The target was a DUF2173 domain-containing protein from Halothiobacillus.

Target sequence: MIKQLKNIEGVLAVVVFSEGLNPEPMAVHGDMPIEEAKRLSRFANDYMRMLQGMVDQFAHFAPSTRWNPVDGWAVHGPMFSAYGWGNLACVVDNRKVNHNFIQEVRDAFVNM

Starting nanobody (VHH) binder, numbered sequentially along the chain: EVQLVESGGGLVQAGGSLRLSCVASGIILEGRLTAWYRQPPGNERDWVATIEDDETYYADSVKGRFTVSRDNAKNTLYLQMNSLEPEDTATYYCWDYELNIWGQGTLVTVSS

In silico complex, binder last:
């Protein structure tokens, strides 16, 4: 599964990180130095914890939807995007990903 | 049925060495992201080391002292622990990322 994600066109790096108060990169795929992987790990861990803490607010947008637990997140910049799912985070080049990228990621996790 | 079974734990003096084994059944370890975790008495589980293919990763606390490896013929994951310190006392678990399964653990006690 992780190797499948790094092989998707546009994916620059995939980091699997340890959860907790001091997350560390447990595996790094792609062209990302370890220090940047540490920063991504910290961000991804903290952001997921923040979103999980805000789960009650999501019910105001879609009351019939179960939001707990939060499955993942996406951040879209003009040239790059970042995605998190569980204890995994990746960075992608927006110009190189296809329209089905989100579905491809979800399909990879469902097959787990 | 998939199972991970750890062995090799015991009592060892500080400065000593110990090798842990994790035998897998129901899956083939080659190519998988597998890891060692440890749970010190009264504390949360901490990530120790990861192996995927020929790539290895280590928590800062064990880097240079511990070595993770895999014997594909025996379908066995190893953790070689050198220069053991009392702070290394914990129950050690092997873990498979994709299936999110754990072994039963093996206790390591490091005496001063």
């Amino acid at each position: 599964m992780i190797k499948q994600l790094k092989n998707i066109e546009g994916v620059l790096a995939v980091v699997v990180f340890s959860e907790g108060l001091n997350p560390e990169p447990m595996a790094v795929h792609g062209d990302m130095p370890i220090e940047e992987a540490k920063r991504l790990s910290r961000f991804a861990n903290d952001y997921m914890r923040m979103l999980q803490g805000m789960v009650d607010q999501f019910a105001h947008f879609a009351p019939s939807t179960r939001w707990n637990p939060v499955d993942g997140w996406a951040v879209h910049g003009p040239m790059f995007s970042a995605y998190g799912w569980g204890n995994l985070a990746c960075v992608v080049d927006n110009r190189k990903v296809n329209h089905n990228f989100i579905q491809e990621v979800r399909d990879a996790f469902v097959n787990m | 049925e998939v199972q991970l079974v750890e062995s090799g734990g015991g009592l060892v003096q500080a400065g000593g060495s110990l090798r842990l084994s994790c035998v897998a059944s129901g899956i083939i370890l080659e190519g998988r992201l597998t890891a060692w975790y440890r749970q010190p008495p009264g504390n949360e589980r901490d990530w120790v080391a990861t192996i995927e293919d020929d790539e290895t990763y280590y928590a800062d606390s064990v880097k240079g002292r511990f070595t993770v490896s895999r014997d594909n013929a025996k379908n066995t994951l190893y953790l070689q622990m050198n220069s053991l310190e009392p702070e290394d006392t914990a129950t050690y678990y092997c873990w498979d990322y994709e299936l999110n399964i754990w072994g039963q653990g093996t206790l390591v006690t490091v005496s001063s």

All structures and outcomes below were computed, and none was measured in a laboratory.

## Round 1: A35L, E98F

Binder A35, in CDR1, grazed target M26, and E98, in CDR3, hydrogen-bonded to the backbone of target M1. With A35L and E98F, computed binding fell sharply, and the starting design remained the parent sequence. No reliable pose emerged. Crowding near target M26 or loss of the hydrogen bond may have contributed.

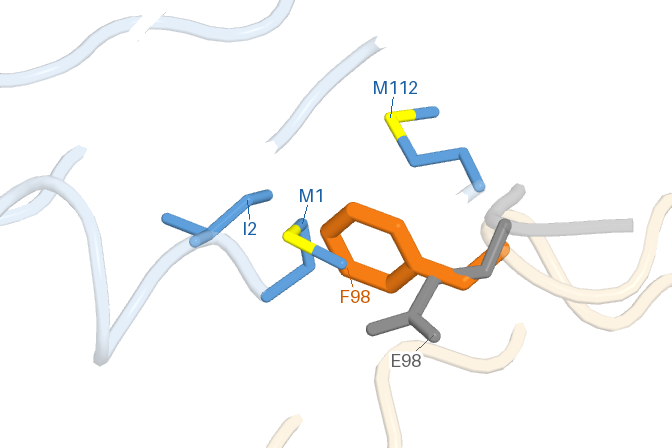
Binder E98F near target M1, I2 and M112, with the old side chain in gray, the new one in orange and target residues in blue. Throughout, dashed lines are the polar contacts of just the one model drawn; only those that persist from model to model count as bonds in the text.

## Round 2: L33I, Y57V, Y97F

Binder L33 lay against target V16, and Y97 against target M1, I2 and V16. In CDR2, Y57 covered the target strand M26–V28 and hydrogen-bonded to the V28 backbone. The triple mutant was a much poorer predicted binder and was discarded. It could not be placed with confidence, but valine was probably too small to cover the strand.

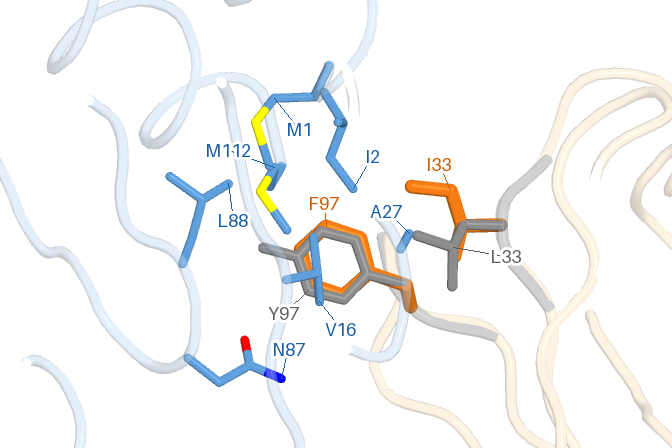
Binder Y97F and L33I, overlaid on the parent's pose, near target I2, V16 and N87.

## Round 3: G31Q, L33V, A59N

Binder G31 and A59 lightly touched target K3 and E24, respectively, while L33 rested on target V16. The modelled interface deteriorated greatly, leaving the parent sequence unchanged. The pose was uncertain, although shortening residue 33 plausibly withdrew hydrophobic contact from target V16.

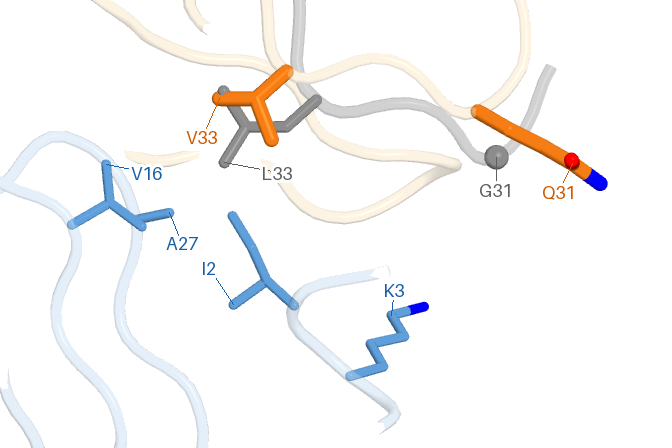
Binder L33V and G31Q near target I2, K3 and V16.

## Round 4: E55D, Y57F

In CDR2, binder E55 had no stable target contact, whereas Y57 both packed and hydrogen-bonded along target M26–V28. This pair came out ahead in the prediction and entered the parent sequence. F57 kept the packing without the hydrogen bond, and D55 brushed target H29. Binder Y97 gained target M112, while D60 lost a backbone hydrogen bond to target E24. The ring at 57 apparently mattered more than its hydroxyl, though neither mutation could be credited alone.

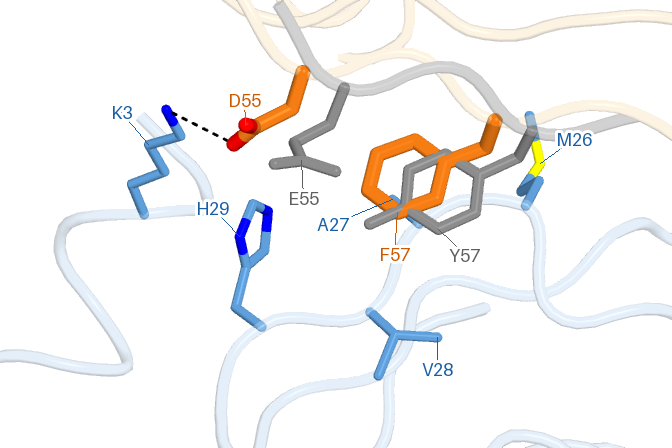
Binder Y57F and E55D beside target K3 and M26–H29.

## Round 5: E52N, Y97F

Binder E52, in CDR2, hydrogen-bonded to target H29, and Y97 packed against target I2, V16 and M112. Computed binding dropped steeply, and both mutations were set aside. No dependable pose was available, so it was unclear whether losing the charge at 52 or the hydroxyl at 97 mattered more.

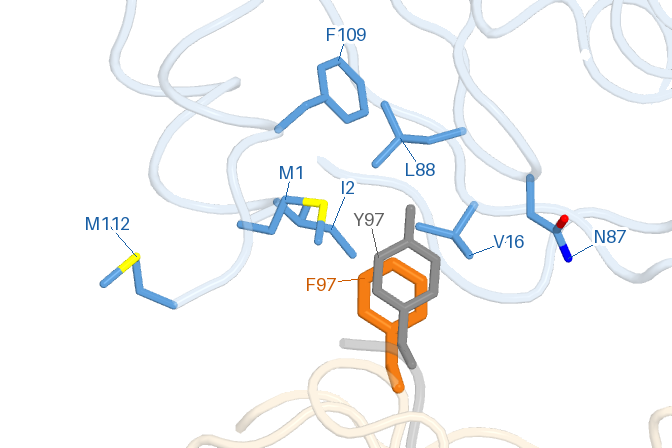
Binder Y97F near target I2, V16, N87 and M112.

## Round 6: A59V, W95I, Y97F

Binder A59 skimmed target E24. In CDR3, W95 lay on target M26, and Y97 on target I2, V16 and M112. The variant finished far behind the parent sequence in the prediction and was dropped. Its placement was unresolved. Methionine packs well against aromatic rings, so removing the indole may have left target M26 poorly covered.

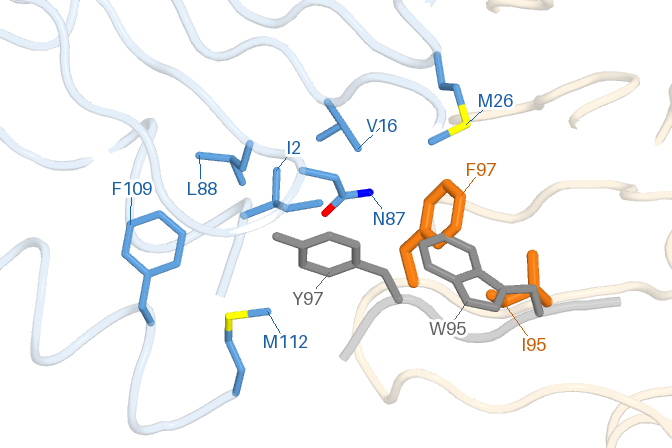
Binder Y97F and W95I near target I2, V16 and M26.

## Round 7: L33R, E52Y

Binder L33 now only grazed target I2, V16 and A27, and E52 bonded to target H29. These mutations gave a far poorer predicted binder, with no credible pose, and were not kept. Arginine would bring charge to a hydrophobic patch, while tyrosine would replace a carboxylate with a bulky ring; either could have been disruptive.

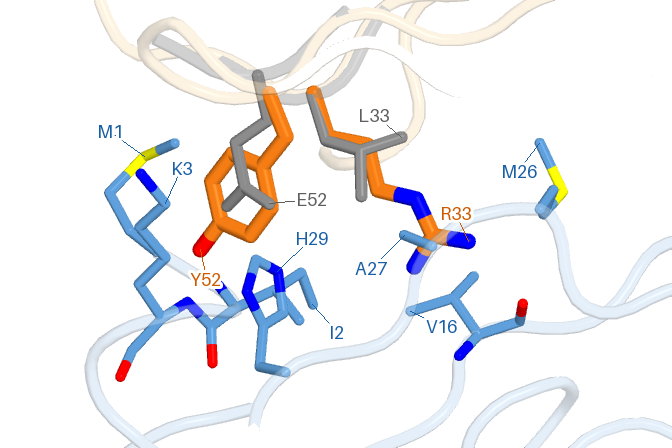
Binder E52Y and L33R, overlaid on the parent's pose, near target I2, V16 and H29.

## Round 8: D53L, Y97D

Binder D53, in CDR2, formed a salt bridge with target K3, and Y97 covered target I2, V16 and M112. The modelled interface deteriorated severely, so the parent sequence stood. L53 scarcely reached target K3, and D97 hydrogen-bonded to target N87 but lost the tyrosine's packing. Binder L33 settled onto target V16, while T50 stopped packing on target M26. The new polar contact seemingly could not repay the lost ion pair and hydrophobic cover.

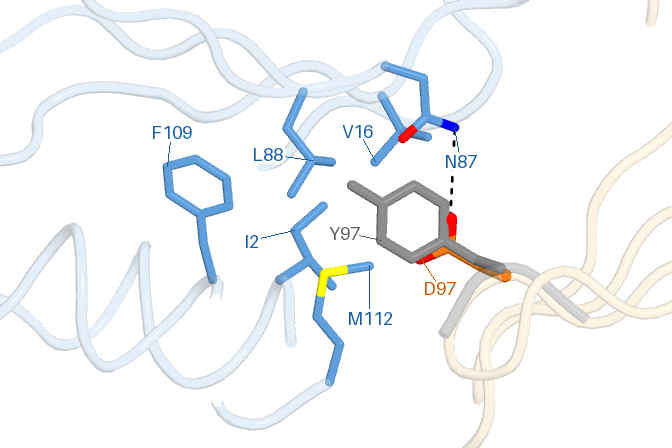
Binder Y97D near target I2, V16, N87 and M112.

## Round 9: E52Q, F57I, Y97L

Binder E52 bonded to target H29, F57 lay along target M26–V28, and Y97 contacted target I2, V16 and M112. Computed binding went down a long way, and the variant was abandoned. No pose was trustworthy. Besides the loss of charge at 52, branched aliphatic side chains may have been poor substitutes for two flat rings.

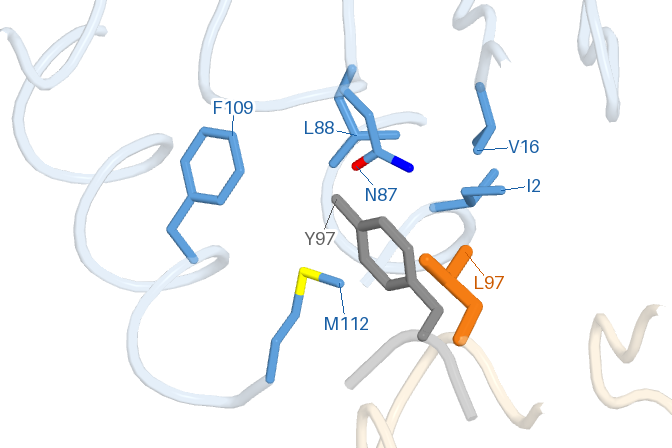
Binder Y97L near target I2, V16 and M112.

## Round 10: E52Q, W95L, E98T

Binder E52 engaged target H29, W95 packed against target M26, and E98 against target M112. This combination also fell far behind in the prediction and was not retained. The complex was too uncertain to interpret, but the result echoed earlier variants lacking the acid at 52 or the indole at 95.

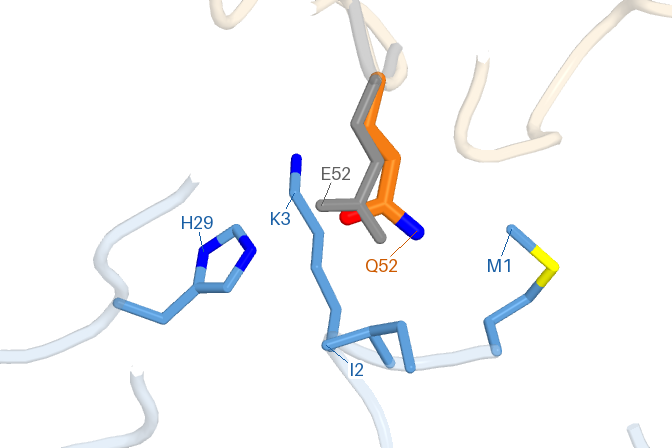
Binder E52Q, overlaid on the parent's pose, near target M1–K3 and H29.

## Round 11: G31D, E52D, F57W

Binder G31 brushed target M1, E52 hydrogen-bonded to target H29, and F57 covered target M26–V28. The modelled interface improved, and all three mutations were carried forward. D52 preserved the hydrogen bond, W57 extended the packing to target H29, and D31 made no persistent contact. A broader ring along the strand, with the carboxylate retained, was a plausible explanation, although no mutation was isolated.

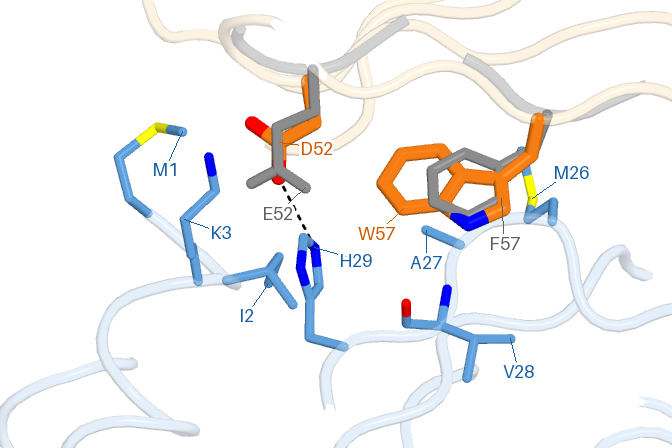
Binder F57W and E52D beside target M1–K3 and M26–H29.

## Round 12: D31N, T50I, Y97H

Binder D31 had no steady partner, T50 (CDR2) packed on target M26 and hydrogen-bonded to its backbone, and Y97 touched target I2, V16 and M112. The result was a much poorer predicted binder, which was rejected. No pose could be assigned confidently. Isoleucine lacks threonine's hydroxyl, and histidine offers less hydrophobic surface than tyrosine, so either anchor may have weakened.

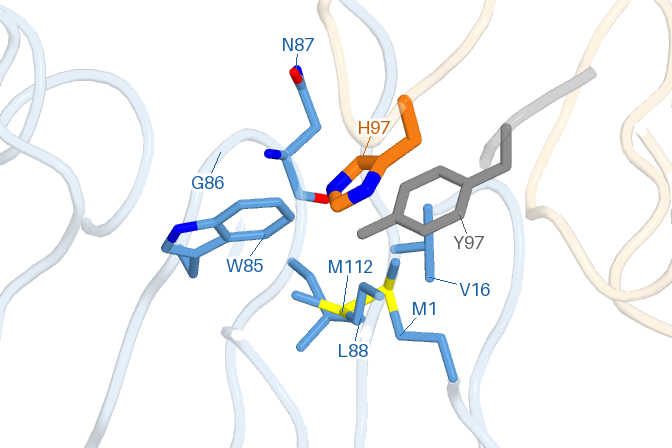
Binder Y97H near target V16, N87 and M112.

## Round 13: R32Y, L33W

In CDR1, binder R32 made no consistent target contact, and L33 packed on target I2. Computed binding declined greatly, and the parent sequence was retained. Y32 found no partner, while W33 contacted target I2, V16 and A27. Binder D60 regained its backbone hydrogen bond to target E24, bringing like charges close, and W95 lost target M26. Despite its added contacts, the large indole may have shifted the binder unfavorably.

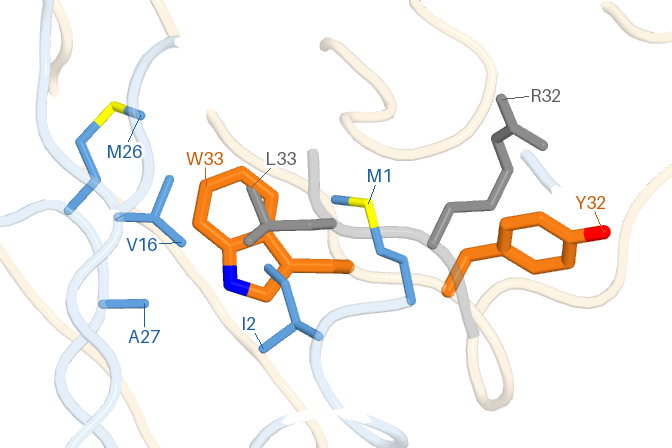
Binder L33W and R32Y near target I2, V16, M26 and A27.

## Round 14: E30G, L33F, E98I

Binder E30, in CDR1, had no lasting target contact, L33 rested on target I2, and E98 just touched target M1. The variant was a better predicted binder and became the parent sequence. G30 remained out of contact, F33 spanned target I2, V16, M26 and A27, and I98 packed against target M1, F109 and M112.

Target M1 also gained backbone hydrogen bonds from binder D31 and D52, and packing from R32. Binder D53 and D60 lost their salt bridges to target K3 and K38, respectively. Fuller coverage of two hydrophobic patches probably outweighed those losses, though credit belonged to the three mutations jointly.

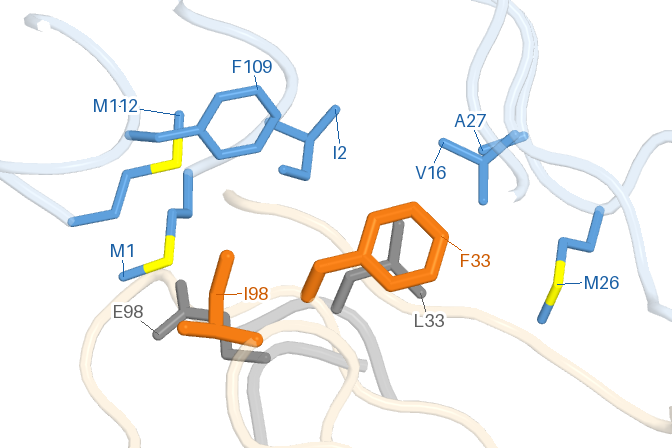
Binder L33F and E98I near target M1, I2, V16, M26, F109 and M112.

## Round 15: F33W, D52N

Binder F33 covered target I2, V16, M26 and A27. D52 packed on target I2 and hydrogen-bonded to target H29 and the M1–K3 backbone. The modelled interface deteriorated drastically, no reliable pose remained, and neither mutation was adopted. Tryptophan may have overfilled the patch, and asparagine would be a weaker acceptor for the clustered backbone amides.

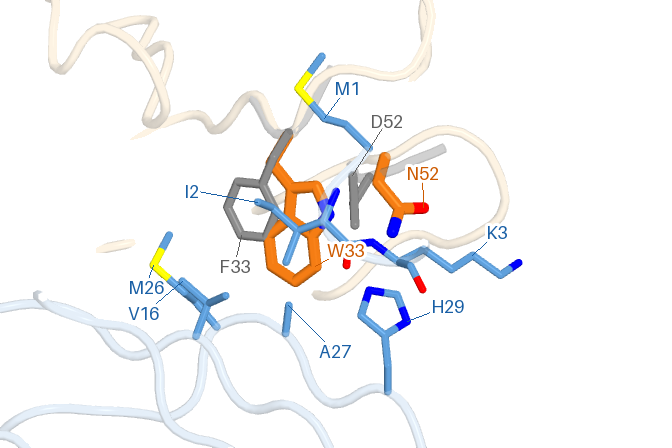
Binder F33W and D52N, overlaid on the parent's pose, near target M1–K3, V16 and H29.

## Round 16: D53W, D55N, W57Q

Binder D53 lay against target K3, D55 formed a salt bridge with that lysine and packed on target H29, and W57 covered target M26–H29. The mutant came out far behind in the prediction and was discarded. Its pose was undetermined, but removing both acids near the lysine and the ring from the strand likely stripped away much of CDR2's support.

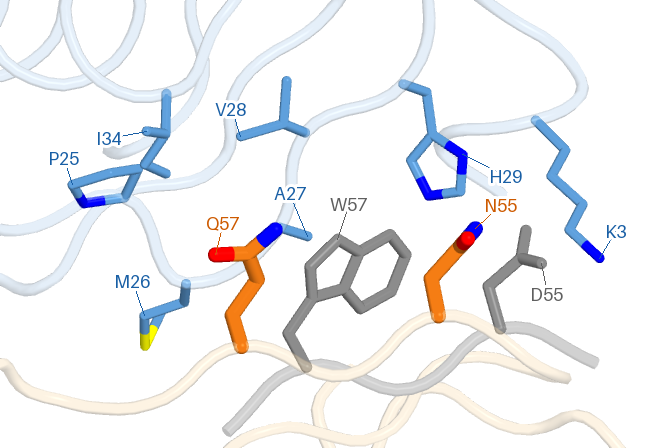
Binder W57Q and D55N near target K3 and M26–H29.

## Round 17: D31H, W57L

Binder D31 packed on target M1 and shared a backbone hydrogen bond with it, while W57 spanned target M26–H29. Computed binding went down markedly, leaving the parent sequence in place. H31 kept the packing but not the bond, and L57 contacted target P25–A27, missing V28 and H29. Binder R32 and I98 also lost target M1. Gains elsewhere, including a restored salt bridge from binder D53 to target K3, apparently could not offset the looser hold on the strand and N-terminus.

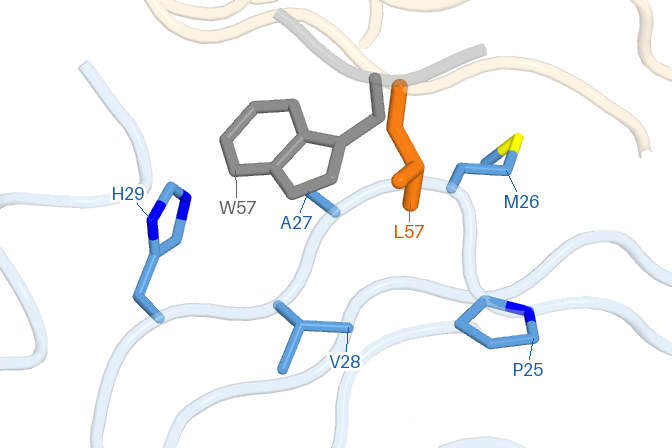
Binder W57L beside target P25–H29.

## Round 18: R32L, D52S, Y97Q

Binder R32 packed on target M1, and D52 bonded to target H29 and the M1–K3 backbone. Y97 lay against target I2, V16 and N87 and hydrogen-bonded to N87. These changes produced a far poorer predicted binder and were not carried forward. No convincing pose was found. Serine probably could not sustain the carboxylate's network, nor glutamine the ring's packing.

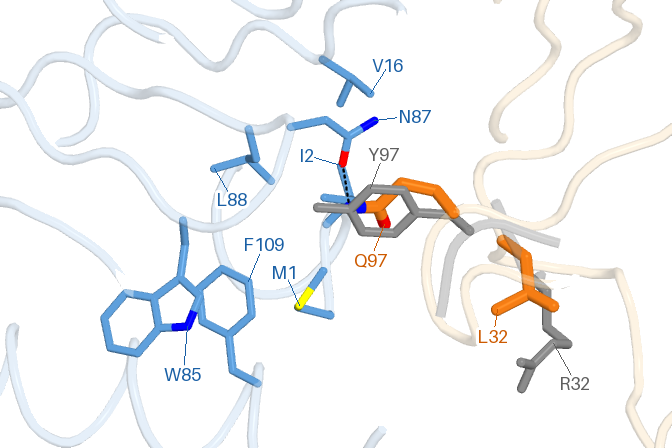
Binder Y97Q and R32L near target M1, I2, V16 and N87.

## Round 19: D53Y, D55Y, I98V

Binder D53 and D55 flanked target K3, with D55 providing the salt bridge and touching target H29. I98 contacted target M1, F109 and M112. The modelled interface deteriorated substantially, and the parent sequence was kept. Y53 only skimmed target K3, Y55 retained just H29, and V98 no longer reached target F109. Binder W47 gained target P25, but D31 and F33 lost packing on target M1 and M26, respectively. Lost charge pairing and reduced hydrophobic reach likely both contributed.

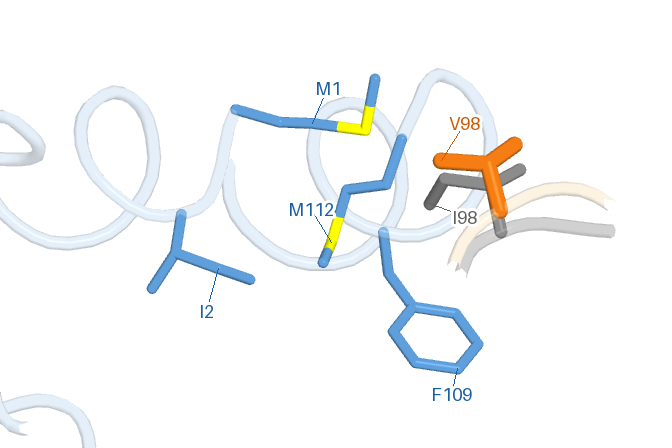
Binder I98V near target M1, F109 and M112.

## Final design and target preferences

The best design came from round 14 and was a far better predicted binder than the start, with a confidently modelled interface. It carried E30G, G31D, L33F, E52D, E55D, Y57W and E98I.

Final sequence: EVQLVESGGGLVQAGGSLRLSCVASGIILGDRFTAWYRQPPGNERDWVATIDDDDTWYADSVKGRFTVSRDNAKNTLYLQMNSLEPEDTATYYCWDYILNIWGQGTLVTVSS

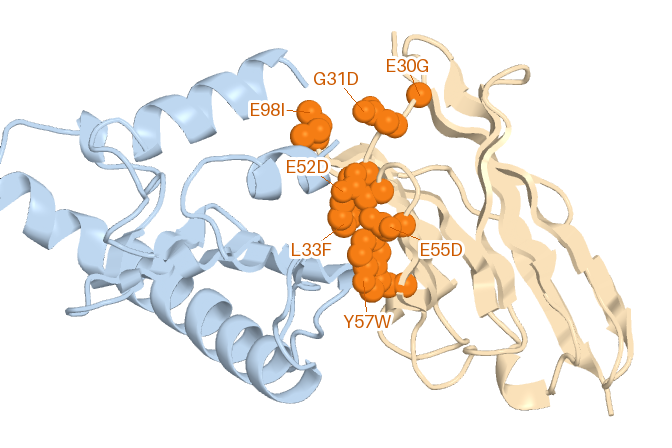
The final complex, with the target in pale blue, the binder in pale orange and side chains that differ from the start as orange spheres.

Because mutations always came in groups, preferences at single positions remain inferences. The predictions favored aromatic cover of the target's hydrophobic surface: tryptophan at binder 57 along target M26–H29, phenylalanine at 33 over target I2, V16, M26 and A27, and tyrosine at 97 beside target I2, V16 and N87. Binder Y37, W47 and W95 surrounded target M26, whose backbone bonded to binder T50. Isoleucine at binder 98 suited target M1, F109 and M112.

At the target's N-terminus, the predictions favored short acids: binder D52 for the M1–K3 backbone and H29, and D55, with D53 alongside, for K3. Binder D31 and R32 lay against target M1.

The predictions disfavored variants that removed the acid at binder 52, 53 or 55, lost the ring at 57 or 95, or replaced T50 or Y97. Size also appeared to matter, since variants with valine or tryptophan at 33, or valine or phenylalanine at 98, all fell far behind.